# Fitting a minibinder to a tick protein

One phenylalanine of the target, just past the end of a helix, lies against five side chains of the starting binder. The target is putative bilaris, a protein from hard ticks (Ixodidae), and the sequence shown may be a single domain of it. The binder has 65 residues arranged in three helices.

Target sequence: MKTTVLIFVFAARIFRIDGASQVTPSYCLKPKASGKTCGGGPFTSWYFDSESRKCKAFTFGGCNGNLNRFSSEAQCQRWCLRGVPEKPVCSLSVEKGHGNAAVFAWSYDAKKDQCQLFLYSGFGGNSNKFGSCHQCMNRCSGNENSRYICDVLNYHLMMYYFTRQPFGIAWPIQNI

Starting binder: MKLTPREKSMMANFINNNFDDLKGSSAELRAGYVAKARDYLDKTPPEEHGTALYKALKNLAREYS

That phenylalanine is F162, and its binder neighbours are L3, M11, Y40, L53 and L57. The binder's first helix also crosses the target's F104 and L157, then reaches a more polar region around S132 and H134. Throughout, residues numbered 100 or above belong to the target, and the rest to the binder.

All structures and outcomes here are model predictions, plausible but untested by experiment. Each mutant is compared with the working design, initially the starting binder.

## 1. D21M

D21M in the binder is expected to lower affinity for the target sharply. In helix 1, D21 hydrogen-bonds to the target's S132, rests against H134 and makes a backbone hydrogen bond with R147. Methionine keeps the last two contacts but loses the first, suggesting that this polar region needs more than a side chain that fills space. D21 stays.

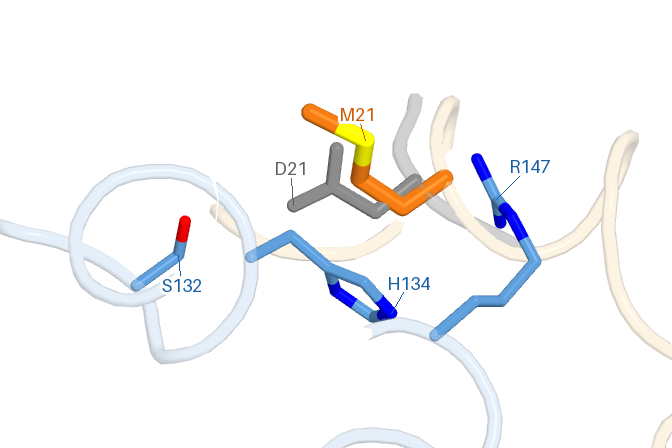
D21M beside the target's S132, H134 and R147, with the old side chain in gray, the new one in orange and target residues in blue. The close-ups each come from a single predicted structure, whose polar contacts are dashed; the text follows the consensus of the predictions, so the two can differ.

## 2. K36M

With K36M, predicted affinity increases. The lysine in helix 2 touches the target's M159, whereas methionine reaches both M158 and M159. A flexible, uncharged side chain probably suits these nonpolar neighbours better.

Elsewhere, the binder's F14 gains contact with M158 and I15 with F162. N18 switches its hydrogen bond from N154 to W106, and backbone hydrogen bonds with G131 and R147 disappear. K36M enters the working design.

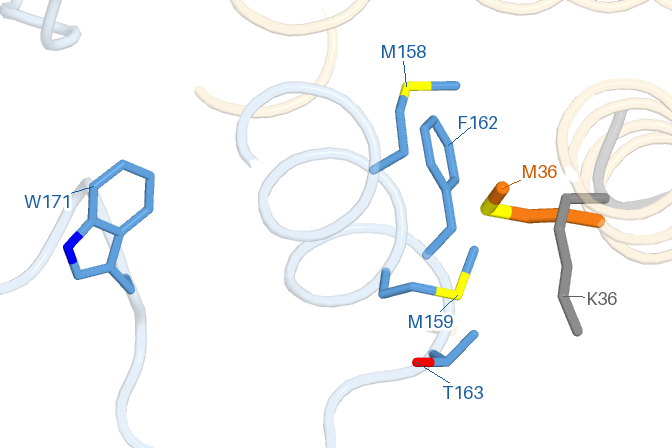
K36M with the target's M158, M159, F162, T163 and W171.

## 3. L60P

Modelled binding under L60P is preserved. L60, in helix 3, only grazes the target's M158, and proline makes no lasting contact. Proline usually disrupts helices, and the binder's L3 and M11 do lose touch with F162, yet no net penalty appears. With nothing gained, the mutation is set aside.

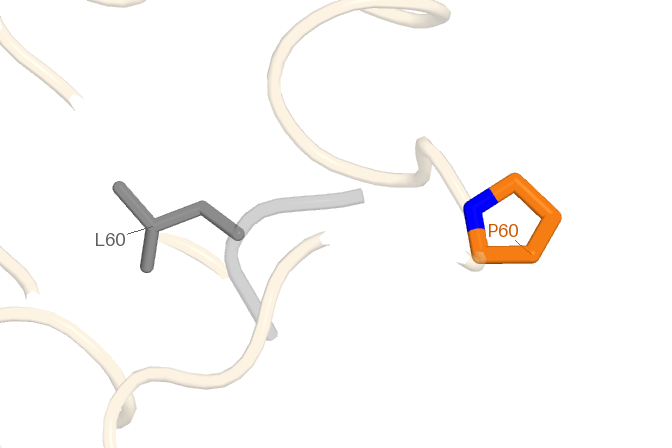
L60P, with the old binder laid onto the new pose and no target residue close enough to draw.

## 4. F14L

The predicted verdict on F14L is strongly detrimental. From helix 1, the phenylalanine sits among the target's F104, W106, L117, N154, L157 and M158. Leucine reaches only L157. Hydrophobicity alone seems insufficient: this pocket probably needs the length and broad face of the aromatic ring. The working design keeps F14.

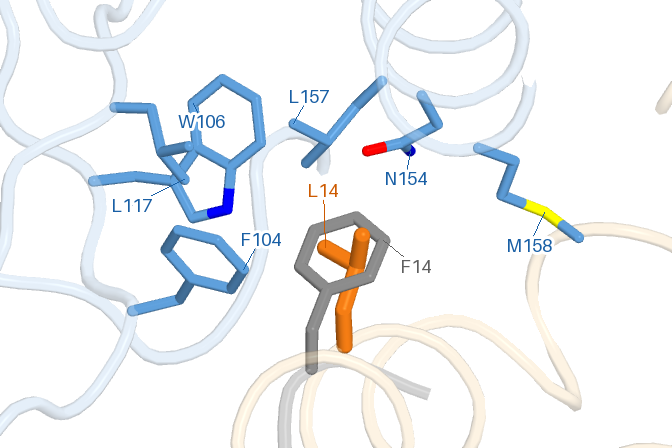
F14L among the target's F104, W106, L117, N154, L157 and M158.

## 5. L3I

L3I is expected to weaken binding. Both isomers lie against the target's Y161 and F162 from the binder's opening loop, so the local contacts do not explain the decline. Farther away, F14 loses F104 and N18 loses its bond to W106, but other contacts form and the cause remains uncertain. L3 is retained.

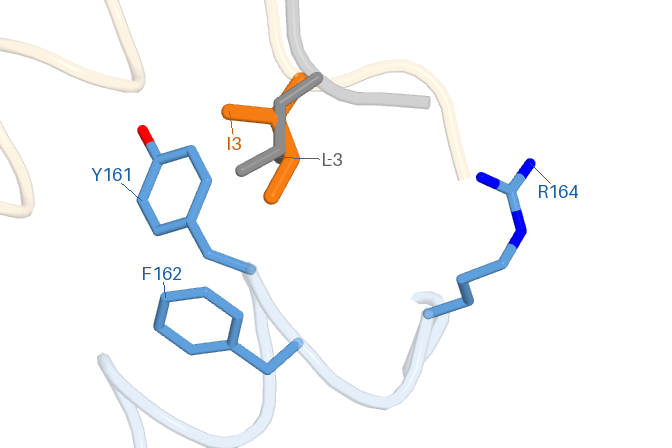
L3I beside the target's Y161, F162 and R164.

## 6. A27P

With A27P, computed affinity stays about level. Neither residue has a lasting contact with the target. Position 27 lies at the start of helix 2, where proline is generally easier to accommodate than in mid-helix, which may explain the tolerance. The mutation is not carried forward.

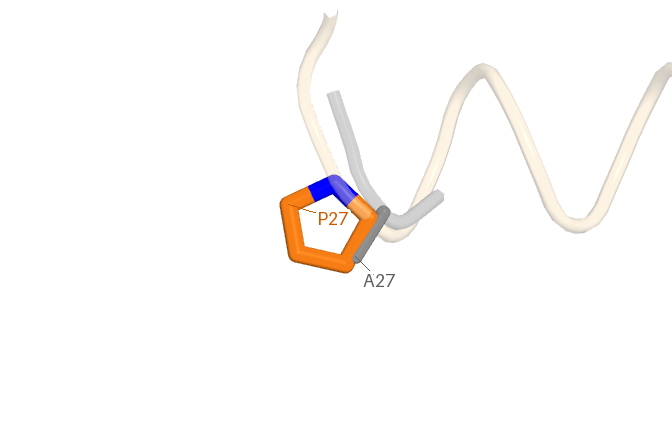
A27P, with no target residue near enough to show.

## 7. G24E

Binding under G24E is predicted to hold steady. At the end of helix 1, glycine brushes the target's R147, and glutamate makes a backbone hydrogen bond with it. No salt bridge appears, a reminder that nearby opposite charges need not pair. The working design keeps G24.

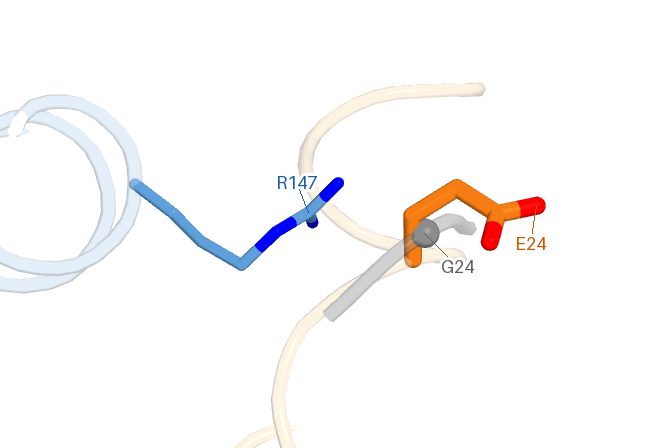
G24E next to the target's R147.

## 8. Y40F

The model judges Y40F inconsequential. Either ring leans on the target's F162 from helix 2, suggesting that the tyrosine hydroxyl adds little to this contact. Y40 remains.

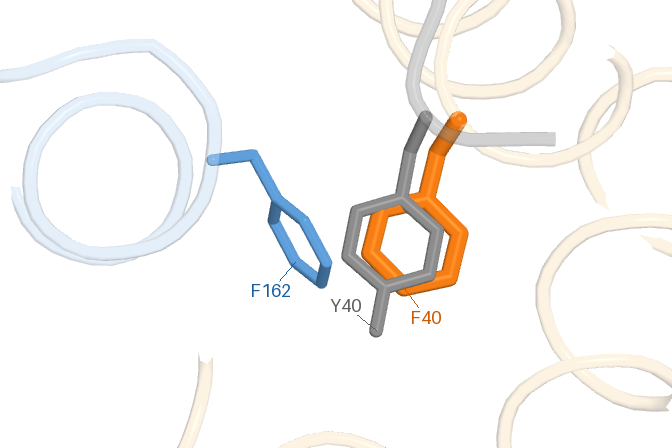
Y40F beside the target's F162.

## 9. R6L

R6L is expected to leave affinity intact. Leucine settles against the target's A102, which arginine only skims from the start of helix 1. Meanwhile, the binder's M10 loses L119, F14 loses F104 and E7 loses its salt bridge with R164, while N17 and N18 gain hydrogen bonds. These shifts may cancel out, and R6 stays.

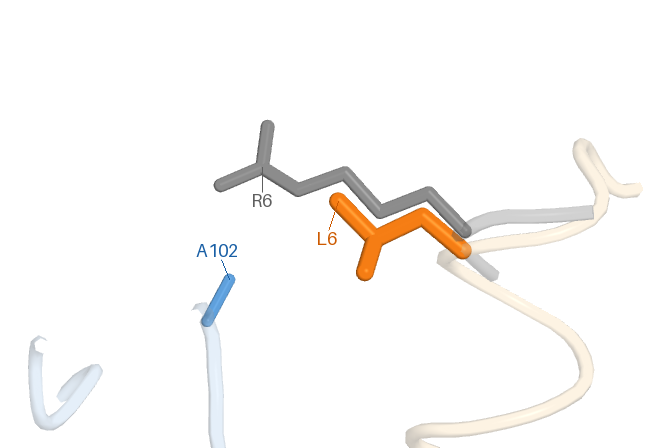
R6L next to the target's A102.

## 10. E7D

With E7D, predicted affinity stays put. Aspartate in helix 1 still touches the target's Y161, but the shorter side chain gives up the salt bridge with R164. That charge pair appears dispensable, perhaps because water competes for both partners. The mutation is not adopted.

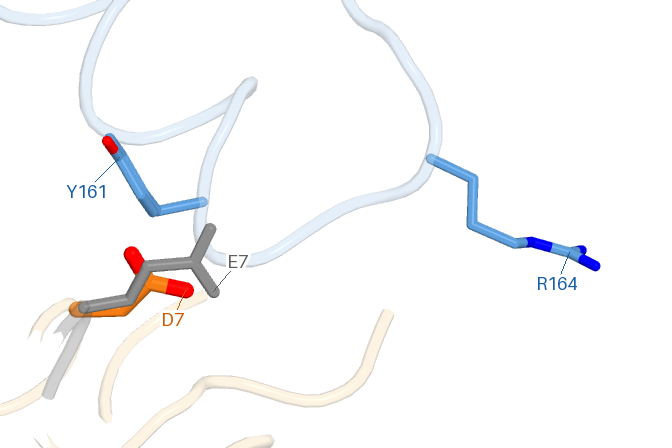
E7D with the target's Y161 and R164.

## 11. Y64L

Modelled binding under Y64L is improved. Neither residue, near the end of helix 3, holds a contact with the target, so direct interactions cannot explain the gain. Elsewhere, the binder's M11 reaches F104, D21 gains a hydrogen bond to N154, and E7 loses its salt bridge with R164. An indirect effect on how the helices settle is possible. Y64L joins K36M in the working design.

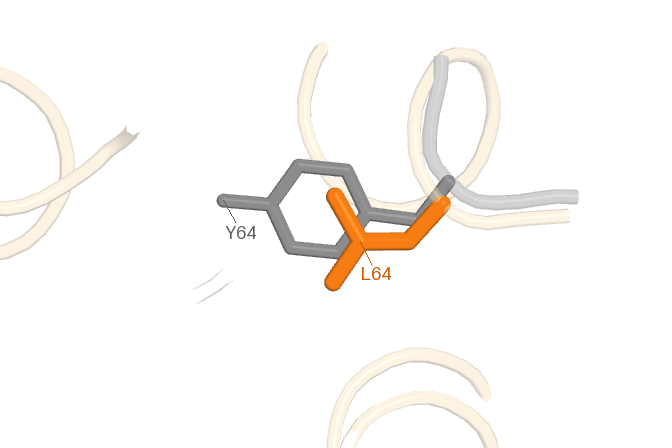
Y64L, with no target residue within drawing range.

## 12. R6E

The predicted verdict on R6E is neutral. Arginine and glutamate both lie against the target's A102. Since positive, negative and nonpolar side chains have now fared alike, position 6 seems largely indifferent to charge. The working design is unchanged.

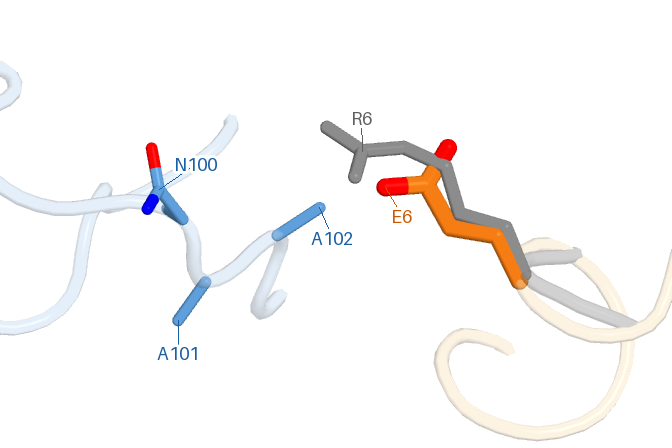
R6E beside the target's N100, A101 and A102.

## 13. F14V

F14V is expected to reduce affinity severely. Valine keeps the target's F104 and L157 but loses W106, L117, N154 and M158, and the binder's L3 and E7 also lose Y161. Together with F14L, this suggests that smaller aliphatic side chains leave the pocket underfilled. F14 is kept.

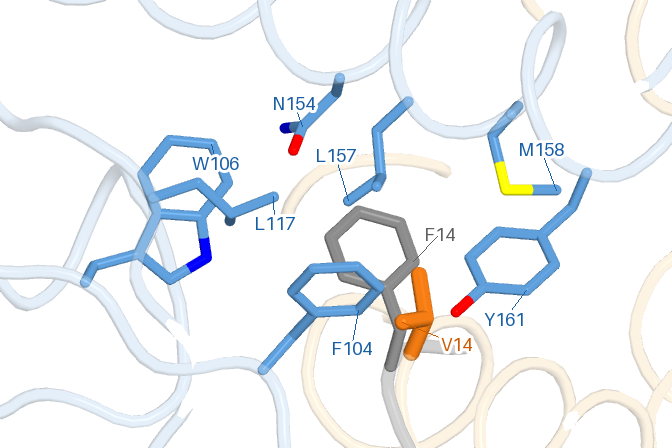
F14V among the target's F104, W106, L117, N154, L157, M158 and Y161.

## 14. S26Q

With S26Q, computed affinity decreases. In the loop between helices 1 and 2, both residues make only glancing contact with the target's D151, which offers no explanation. However, the binder's F14 loses W106 and L117, and M11 loses L157. The larger loop residue may disturb the seating of helix 1. S26 stays.

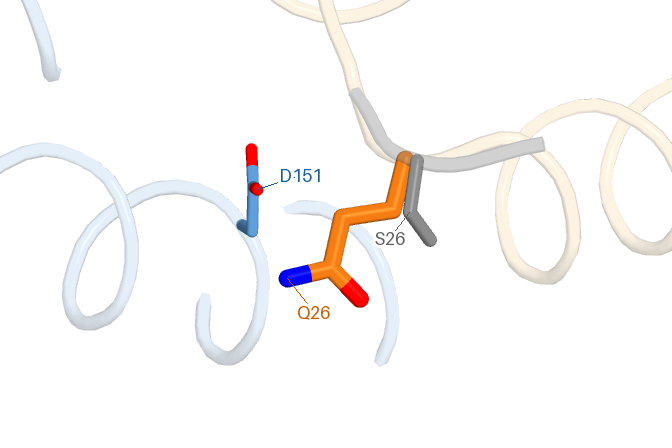
S26Q near the target's D151.

## 15. L57A

Binding under L57A is predicted to be preserved. Alanine in helix 3 no longer reaches the target's F162, and the binder's L53 loses that contact too. M11 and L22 gain contact with M158, so either these compensate or helix 3 contributes little at F162. The mutation is left out.

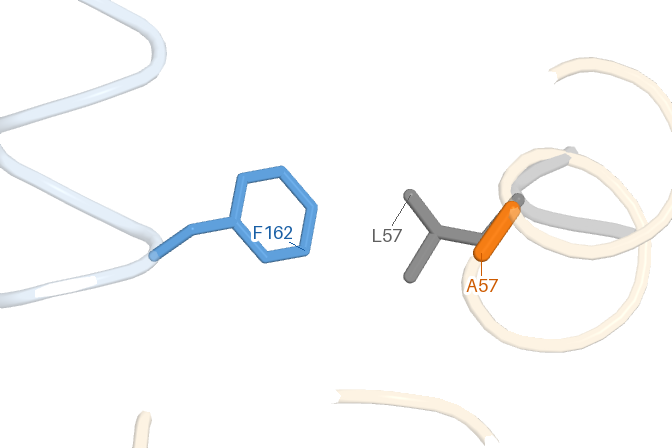
L57A with the target's F162.

## 16. N18K

The model judges N18K highly detrimental. From helix 1, asparagine hydrogen-bonds to the target's W106 and the backbone of G131 and C133, while resting against S132. The mutant cannot be placed reliably on the target, so its contacts are unknown. A compact amide both donates and accepts hydrogen bonds, and the longer, charged lysine, whose side chain only donates, probably cannot replace it. N18 is retained.

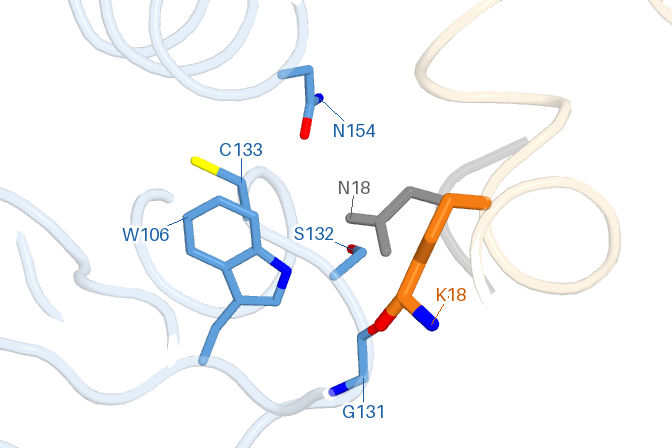
N18K with the target's W106, G131, S132, C133 and N154.

## The resulting design

The best design is K36M+Y64L. It is predicted to bind far better than the starting binder, and its interface is modelled with confidence.

Final binder: MKLTPREKSMMANFINNNFDDLKGSSAELRAGYVAMARDYLDKTPPEEHGTALYKALKNLARELS

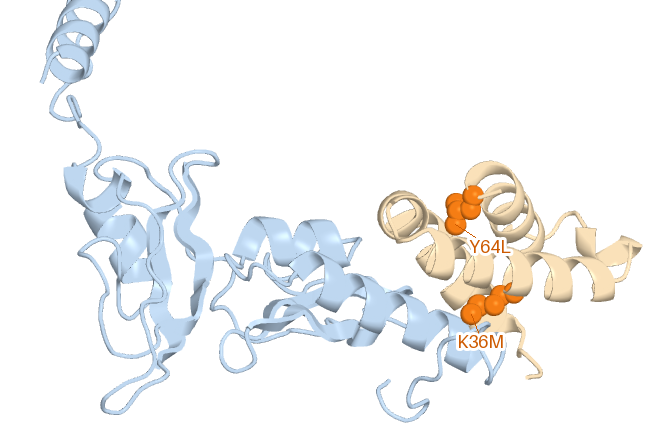
The final complex, with the target in pale blue, the binder in pale orange and the side chains changed by K36M+Y64L as orange spheres.

## What this target wants from a binder

The predictions favor a first helix that combines an aromatic anchor with short polar side chains. Phenylalanine at binder position 14 fills the pocket around the target's F104, W106 and L157. Asparagine at 18 and aspartate at 21 hydrogen-bond along the target's G131 to H134 stretch, and to W106 and N154, respectively. The largest predicted losses come from leucine or valine at 14, lysine at 18 and methionine at 21.

Around the target's M158, M159 and F162, the predictions favor nonpolar packing, with methionine preferred to lysine at binder position 36. For less clear reasons, they also prefer leucine to isoleucine at 3, serine to glutamine at 26 and leucine to tyrosine at 64.

Binder positions 6, 7, 24, 27, 40, 57 and 60 each tolerate the mutations tried, without predicted gain. These offer room for variation, while the predictions favor leaving F14, N18 and D21 in place.